# Interface mutations in a 74-residue minibinder against a DnaB-like helicase N-terminal domain protein

## Sequences and binding site

The target is a DnaB-like helicase N-terminal domain-containing protein from *Aliarcobacter butzleri*; the chain shown may be one domain of it. The binder is a small helical protein.

Target sequence: MQSPIINMEKTILSSILFDEKQFNLVSNILEASDFLSITHKNIYICMKELFEENKPISEDFIHKKLNDKNIDGQLFDVISTLPITNILVYVKEIKKESIEREIKLLGNKLNNKFDIETIDKILLLRDKLLSLSFCKNRSELDTNVGVRPDAKTEFNRTVKRS

Starting binder sequence: MDELKKEFLEIFRELRRRLGTPEARYLMYYLAKHADDEEALFRIAAEVLGPEAAEEYREMFRKLRELYLEIRAQ

A model of the two together, with the target as the first chain:
Amino acid sequence: MQSPIINMEKTILSSILFDEKQFNLVSNILEASDFLSITHKNIYICMKELFEENKPISEDFIHKKLNDKNIDGQLFDVISTLPITNILVYVKEIKKESIEREIKLLGNKLNNKFDIETIDKILLLRDKLLSLSFCKNRSELDTNVGVRPDAKTEFNRTVKRS
Amino acid sequence: MDELKKEFLEIFRELRRRLGTPEARYLMYYLAKHADDEEALFRIAAEVLGPEAAEEYREMFRKLRELYLEIRAQ
């Protein structure tokens, strides 16, 4: 059984490979540490490196850069996942899960040793979690995937509510 | 399994190199959705690429479909 978070991670990566301009939308929000899957984390790190080097974010450049015997299977899993037009919704879910994991780890730390610094960290993370819920910019980022009109209609029906 | 996925990805990379990223990824979307209906896939490929290009790449697309179905059956 595959976790819904793992599927969201694949969708984010697939969507960036579909239209690498989406990387710009999320690069200052989504961190490698937000990924639950180590494989997806490594692919995202590779995308960041390619972007910084002004190279295309594509599966062949990722394959060349990672040079991992298992990478073809992981890239197949990503490219066979349906892309979406608004990855910010999924990025926010991934960030939410990442922050919740960190809060839980800090909570365990409090069980071993109570200290105010850990509580201050949890409060900061709570504020980040709340700010993800109130971001208005997602409506300005509702853009269509760059596909032909007929296929765009079918694709939009698959990934959009309306 | 890994060998089939590797072969699939090699052919997909060549298709993307020849067609461009949006077209290849879009065809992959419809391949994943309609793999069981080769006639429907070819009609969609003709719609996405135009009939001349769809015929040019027909054998590559057929091979991708065969590999996708084999991988799925595992």
């Amino acid at each position: 059984m595959q976790s819904p978070i793992i599927n969201m991670e694949k969708t984010i990566l697939s969507s960036i490979l579909f239209d690498e301009k989406q990387f710009n939308l999320v690069s200052n929000i989504l961190e490698a540490s937000d990924f639950l899957s180590i494989t997806h984390k490594n692919i995202y790190i590779c995308m960041k490196e390619l972007f910084e080097e002004n190279k295309p974010i594509s599966e062949d450049f990722i394959h060349k850069k990672l040079n991992d015997k298992n990478i073809d299977g992981q890239l197949f899993d990503v490219i066979s996942t349906l892309p979406i037009t608004n990855i910010l919704v999924y990025v926010k879910e991934i960030k939410k899960e990442s922050i919740e994991r960190e809060i839980k780890l800090l909570g365990n730390k409090l069980n071993n040793k109570f200290d105010i610094e850990t509580i201050d960290k949890i409060l900061l993370l709570r504020d980040k979690l709340l700010s993800l819920s109130f971001c208005k910019n997602r409506s300005e980022l509702d853009t269509n995937v760059g596909v032909r009109p007929d296929a765009k209609t079918e694709f939009n029906r698959t990934v959009k509510r309306s | 399994m890994d060998e089939l996925k590797k072969e699939f990805l090699e052919i997909f990379r060549e298709l993307r190199r020849r067609l461009g990223t949006p077209e290849a990824r879009y065809l992959m979307y419809y391949l994943a959705k309609h793999a069981d209906d080769e006639e429907a896939l070819f009609r969609i490929a003709a719609e996405v690429l135009g009939p001349e290009a769809a015929e040019e790449y027909r054998e590559m697309f057929r091979k991708l479909r065969e590999l996708y179905l084999e991988i799925r059956a595992q």

The structures described here are computed models, and every statement about binding is a prediction derived from scoring those models, not a laboratory measurement. Whether any of these designs binds in reality is unknown.

The modelled site is a greasy strip with a charged border. On the target's helices, Phe76 and Ile79 are central, with Leu75 beside them and Leu17 and Phe18 nearby; Leu82 and Pro83 extend the apolar surface into a loop. Acidic residues, namely Glu59, Asp60, Asp72 and Asp77, lie along one side, and Lys152 and Phe155 belong to another helix at the edge.

The starting binder meets this surface mainly with helices 1 and 2. On helix 1, Phe8, Leu9 and Phe12 cover Phe76, Leu75 and Ile79, while Lys5, Arg13 and Arg16 form salt bridges with the acidic residues. On helix 2, Arg25, Met28 and Tyr29 run from Phe18 to Leu82. Helix 4 adds Tyr68 and Ile71, both against Phe76. Each mutant below is compared with the template, meaning the best design reached so far.

## Helix 1 and the start of helix 2

The first mutant carries two mutations, Phe12 to Asn and Tyr29 to Asp. In the template, Phe12 on helix 1 lies against the target's Glu59 and Ile79, and Tyr29 on helix 2 covers Leu82. Predicted affinity decreases, and the template stays as it was. The model no longer places either new side chain reliably, so there are no new contacts to read. A likely reason is that a polar and a charged side chain replace two aromatic ones on a largely apolar surface, but the pair does not show how much each mutation contributes.

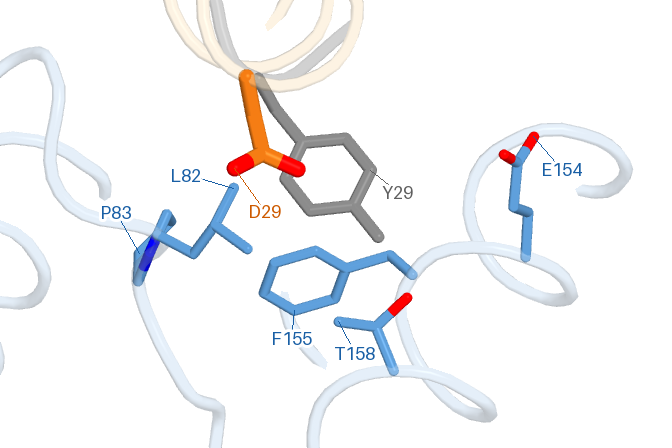
The Tyr29 to Asp mutation laid onto the template's pose, with the old side chain gray, the new one orange and the target's residues, among them Leu82, Pro83, Glu154 and Phe155, blue. The close-ups each come from a single predicted structure, whose polar contacts are dashed; a bond that most other predictions lack is treated as absent in the text.

The next mutation is Pro22 to Glu, at the start of helix 2, where the proline only grazes the target's Phe18. Predicted affinity increases, and Glu22 becomes part of the template. The binder settles into a shifted pose in which Glu22 lies against Phe155, Tyr26 joins it there, and Tyr29 reaches Pro83. Some contacts are given up in exchange: Lys6 leaves Asp72, Phe12 leaves Glu59 but keeps Ile79, and Arg25 no longer hydrogen-bonds to the backbone of Ser14. The added contact around Phe155 may account for the gain, although the shift of the whole binder makes this hard to assign to one side chain.

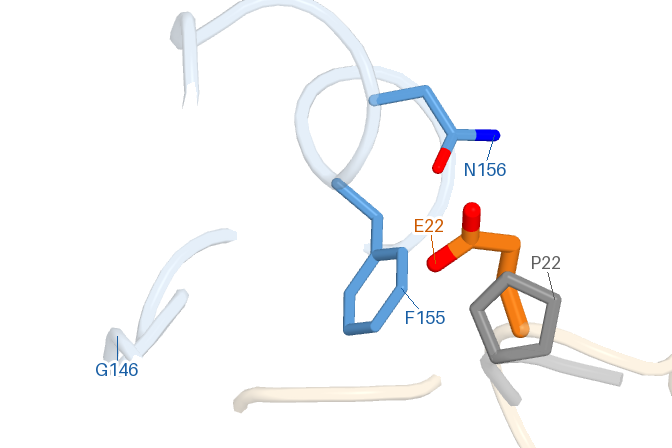
The Pro22 to Glu mutation beside the target's Phe155, with Gly146 and Asn156 also drawn.

## Helices 3 and 4

Leu49 to Phe changes a residue on helix 3 that has no steady contact with the target. Computed binding stays level, and the template keeps Leu49. Phe49 does not reach the target either. The pose moves a little, so that Lys6 regains Asp72 while Tyr29 loses Pro83. With no direct contact before or after, a small effect is unsurprising.

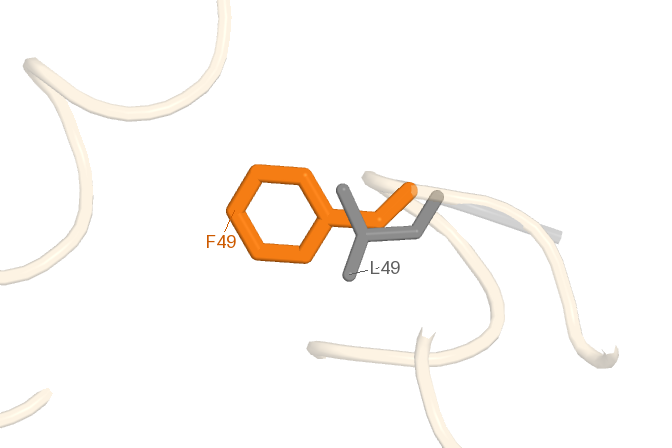
The Leu49 to Phe mutation, with the template binder laid onto the mutant's pose; no target residue is close enough to be drawn.

Ile71 to Met affects helix 4, near the end of the chain, where Ile71 rests on the target's Phe76. Computed binding goes down sharply, and Ile71 is retained. Met71 has no reliably modelled position. Both side chains are hydrophobic, so a loss of greasy character cannot be the explanation; the difference in shape, compact and branched against long and flexible, is a more plausible one, but the contacts do not prove it.

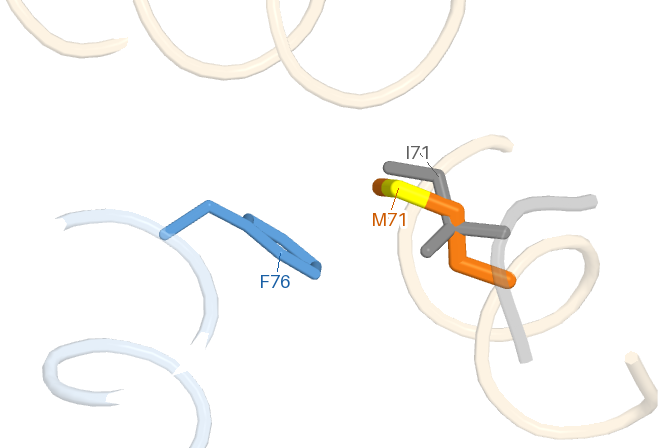
The Ile71 to Met mutation at the target's Phe76.

## The surface around Ile79

Met28 to Arg places a positive charge in the middle of helix 2. The methionine it replaces sits against the target's Ile79 and Ser80. The mutant falls below the template in predicted affinity, and Met28 remains. The arginine's position is not modelled with confidence. The probable cause is that a charged side chain is a poor substitute for a hydrophobic one beside Ile79.

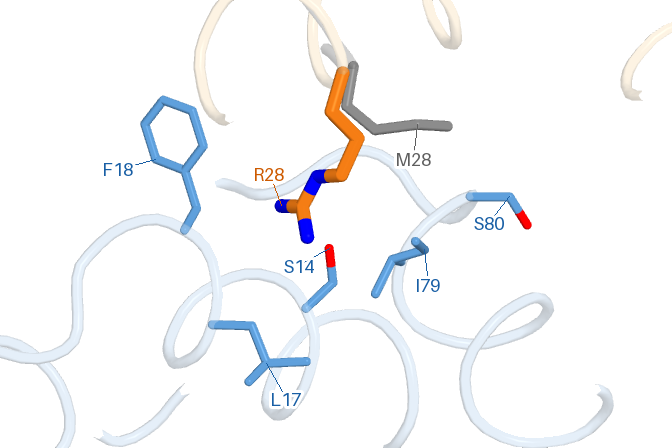
The Met28 to Arg mutation, with the target's Ile79, Ser80, Phe18, Leu17 and Ser14 drawn.

Phe12 to Leu returns to helix 1, where the template's phenylalanine covers Ile79. For this single mutation, predicted affinity drops by a wide margin, and the template keeps Phe12. Leu12 has no dependable placement in the model. Leucine is still hydrophobic, but it is smaller and lacks the aromatic ring, so the position probably depends on the size or flatness of phenylalanine as well as its greasiness. The result also shows that position 12 is sensitive without any change at position 29.

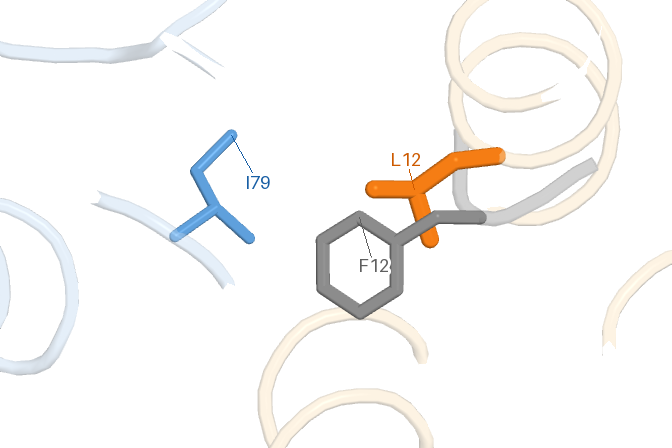
The Phe12 to Leu mutation at the target's Ile79.

## Helix 2 from Phe18 to Leu82

Arg25 to Lys exchanges one positively charged residue for another. Arg25 lies against the target's Phe18 and hydrogen-bonds to that residue's backbone. Predicted affinity increases, and Lys25 enters the template. Lys25 makes the same listed contacts as the arginine did, so the contacts show why the swap is tolerated but not why it is favored.

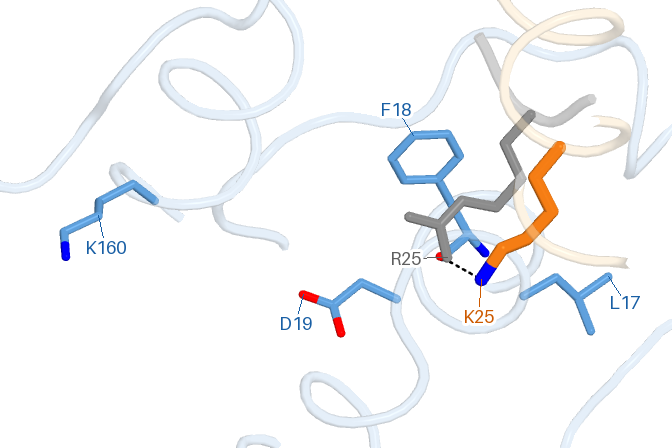
The Arg25 to Lys mutation beside the target's Phe18, with Leu17, Asp19 and Lys160 also drawn.

Two mutations come together in the next mutant: Tyr30 to Ser and Ala32 to Ile, both on helix 2. In the template, Tyr30 makes only marginal contact with the target's Ala151 and Phe155, and Ala32 is similarly slight against Ser80 and Leu82. Computed binding goes up, and both mutations are carried forward. Ile32 now fills in against Ser80 and Leu82, and in the shifted pose Lys33 also lies on Leu82. Ser30 keeps only a faint touch on Phe155. The larger hydrophobic side chain at position 32 is the likelier source of the gain, but this mutant alone cannot separate the two.

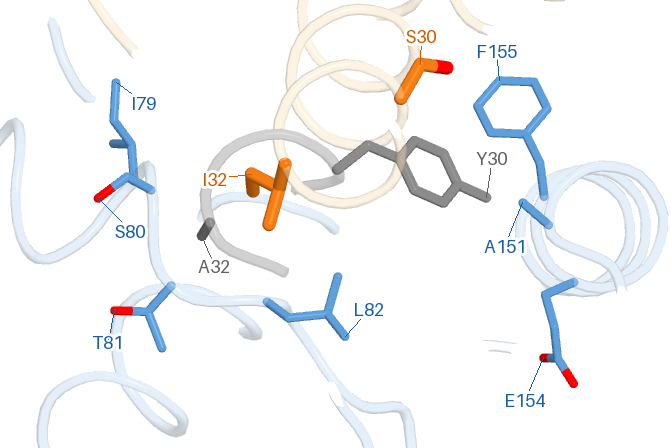
The Tyr30 to Ser and Ala32 to Ile mutations, with the target's Ser80, Leu82, Ala151 and Phe155 among the residues drawn.

## Helix 1 along Asp72 to Ile79

Leu9 to Met lies on helix 1, where the leucine contacts the target's Asp72, Phe76 and Ile79. The mutant rises above the template in predicted affinity, and Met9 is kept. Met9 holds all three contacts and adds Leu75, while Arg13 loses its salt bridge with Glu59 as the pose shifts. The longer, flexible methionine probably follows this apolar groove more fully, and the gain appears despite the lost salt bridge.

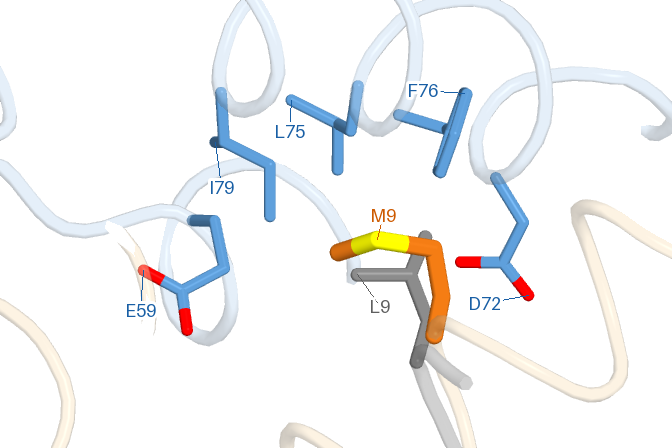
The Leu9 to Met mutation among the target's Asp72, Leu75, Phe76 and Ile79, with Glu59 also drawn.

## Position 30 and its neighbors

Ser30 to Tyr restores the original residue at a position that now has no steady contact with the target. Computed binding is essentially unchanged, and Ser30 stays in the template. Tyr30 gains no steady contact of its own. Elsewhere, Arg13 recovers its salt bridge with Glu59 and Lys33 leaves Leu82. This near-neutral result supports Ile32 as the main source of the earlier gain, although the reversal is made in a template that also contains Met9.

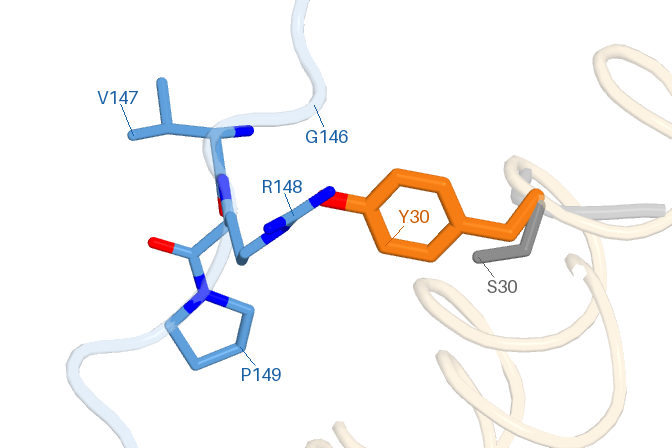
The Ser30 to Tyr mutation, with the template binder laid onto the mutant's pose and the target's Gly146, Val147, Arg148 and Pro149 drawn.

Asp36 to Glu sits in the loop after helix 2, away from the target. Predicted affinity barely moves, and Asp36 remains. Neither acidic residue has a steady contact, and the negative charge is preserved, so little change is expected.

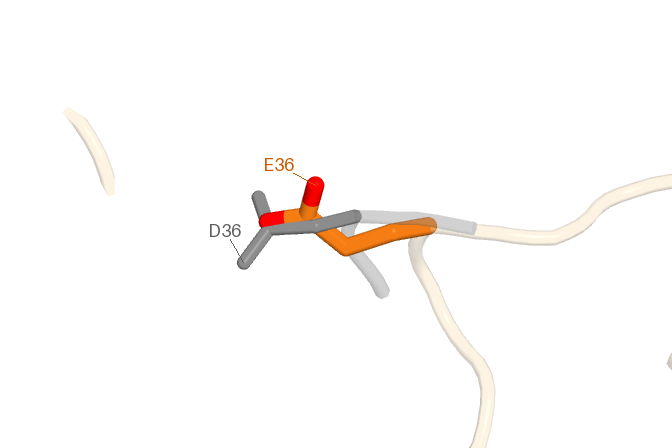
The Asp36 to Glu mutation in the loop after helix 2; no target residue is close enough to be drawn.

Glu23 to Arg and Ser30 to Tyr are then combined on helix 2; neither template residue has a steady contact with the target. The mutant ranks level with the template, which is left unaltered. Arg23 and Tyr30 likewise find no lasting partner, and Arg16 no longer lies against Asp60. Even a reversal of charge at position 23 seems to matter little in this pairing, probably because the side chain is not engaged.

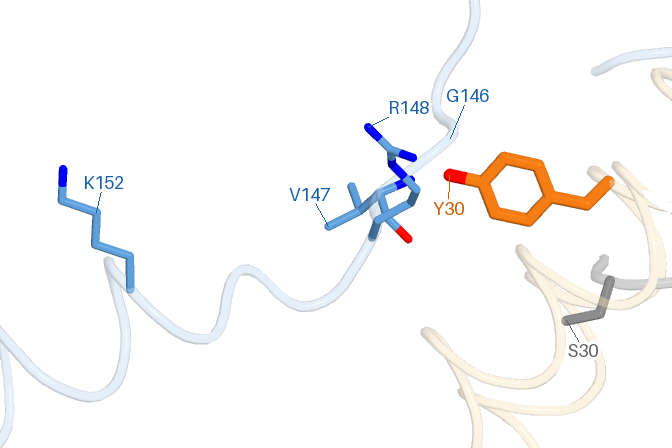
The Ser30 to Tyr mutation from the double mutant, with the target's Gly146, Val147, Arg148 and Lys152 drawn.

## Helix 3, Lys33 and helix 4

Leu49 to Phe appears again, now in a template carrying Glu22, Lys25, Ser30, Ile32 and Met9. Leu49 still has no steady contact with the target. Computed binding holds steady, and Leu49 stays. Phe49 remains clear of the target, while Glu23 comes to rest on Phe155 and Glu47 forms a salt bridge with Lys152. These extra contacts at the edge bring no clear predicted benefit.

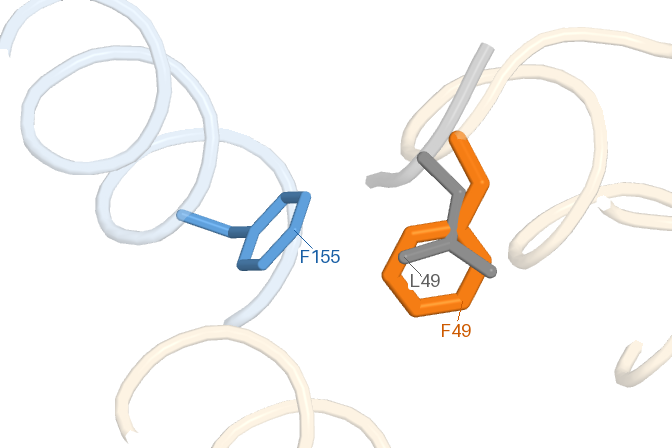
The Leu49 to Phe mutation in the later template, with the target's Phe155 drawn.

Lys33 to Gln removes a positive charge near the end of helix 2, where Lys33 lies along the target's Leu82. There is no meaningful shift in predicted affinity, and the template retains Lys33. Gln33 keeps the contact with Leu82. The lysine has no charged partner listed here, which probably explains why its charge can be lost at little cost.

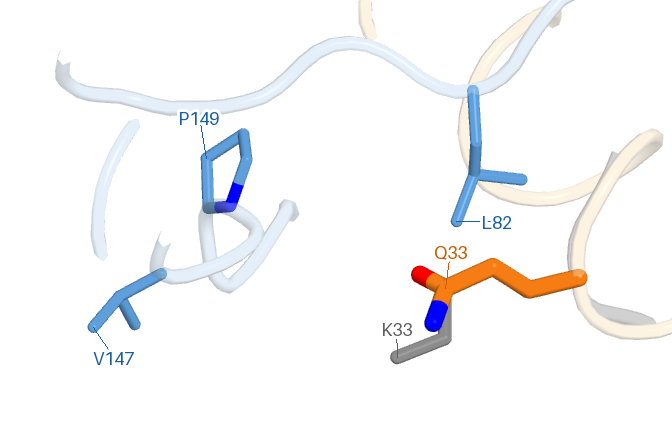
The Lys33 to Gln mutation beside the target's Leu82, with Val147 and Pro149 also drawn.

Glu47 to Tyr and Tyr68 to Phe form another double mutant. Glu47, on helix 3, just reaches the target's Lys152, whereas Tyr68, on helix 4, sits firmly on Phe76. Computed binding remains about the same, and neither mutation is adopted. Tyr47 has no steady contact, but Phe68 preserves the packing on Phe76 in a slightly shifted pose. The aromatic ring seems to be the useful part of residue 68, with the hydroxyl dispensable, though a small effect at one position could mask an opposite one at the other.

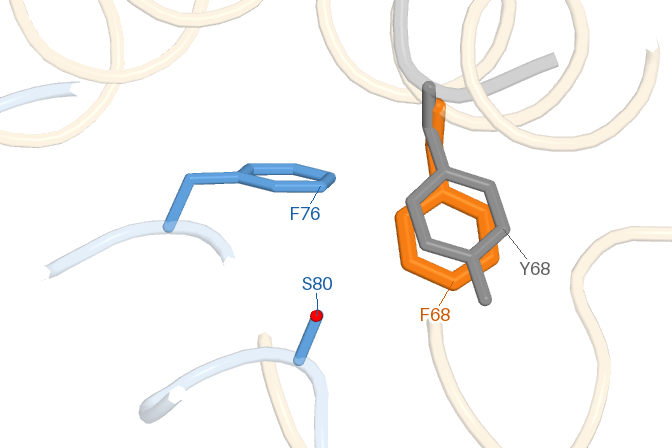
The Tyr68 to Phe mutation on the target's Phe76, with Ser80 also drawn.

Arg62 to Glu reverses a charge on helix 4 at a residue that does not contact the target. Predicted affinity is again much the same, and Arg62 is kept. Glu62 makes no steady contact either, which fits the small effect.

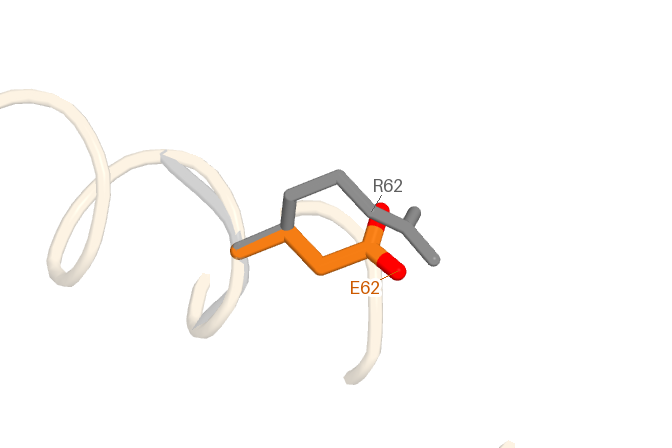
The Arg62 to Glu mutation on helix 4, with the template binder laid onto the mutant's pose; no target residue is close enough to be drawn.

## The resulting design

The best design overall is the template carrying Met9, Glu22, Lys25, Ser30 and Ile32. Its predicted affinity is far higher than that of the starting binder, and its interface is modelled with confidence.

Best binder sequence: MDELKKEFMEIFRELRRRLGTEEAKYLMYSLIKHADDEEALFRIAAEVLGPEAAEEYREMFRKLRELYLEIRAQ

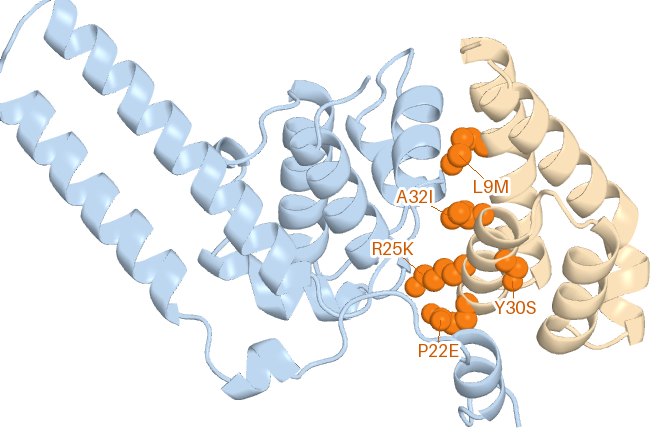
The whole complex, with the target in pale blue, the binder in pale orange and the side chains that differ from the starting design shown as orange spheres.

## What this site asks of a binder

The predictions favor a continuous hydrophobic face against Phe76, Ile79 and Leu82. Position 12 calls for phenylalanine: leucine alone is much worse, and asparagine is worse in a double mutant. Position 71 favors isoleucine over methionine, yet position 9 favors methionine over leucine, so hydrophobic residues are not interchangeable and each site has its own preferred shape. Position 28 suits methionine and not arginine. Position 32 appears to reward a bulky hydrophobic side chain, and position 68 an aromatic one, with or without its hydroxyl; both of these lessons come from double mutants.

Around this core, lysine is preferred to arginine at position 25, against Phe18, and glutamate to proline at position 22, near Phe155. Lys5, Arg13 and Arg16 face the target's acidic residues, where positive charge makes sense, but none of the three is mutated here, so their importance is inferred from contacts alone.

What to avoid is charge or polarity facing Ile79, and probably Leu82 too, although aspartate at position 29 is seen only alongside the change at position 12. Lysine or glutamine serves at position 33, where contact with Leu82 survives. Positions 30, 36, 49 and 62 have little predicted influence, as do 23 and 47 within their double mutants, which leaves them freer to serve other needs such as folding or solubility.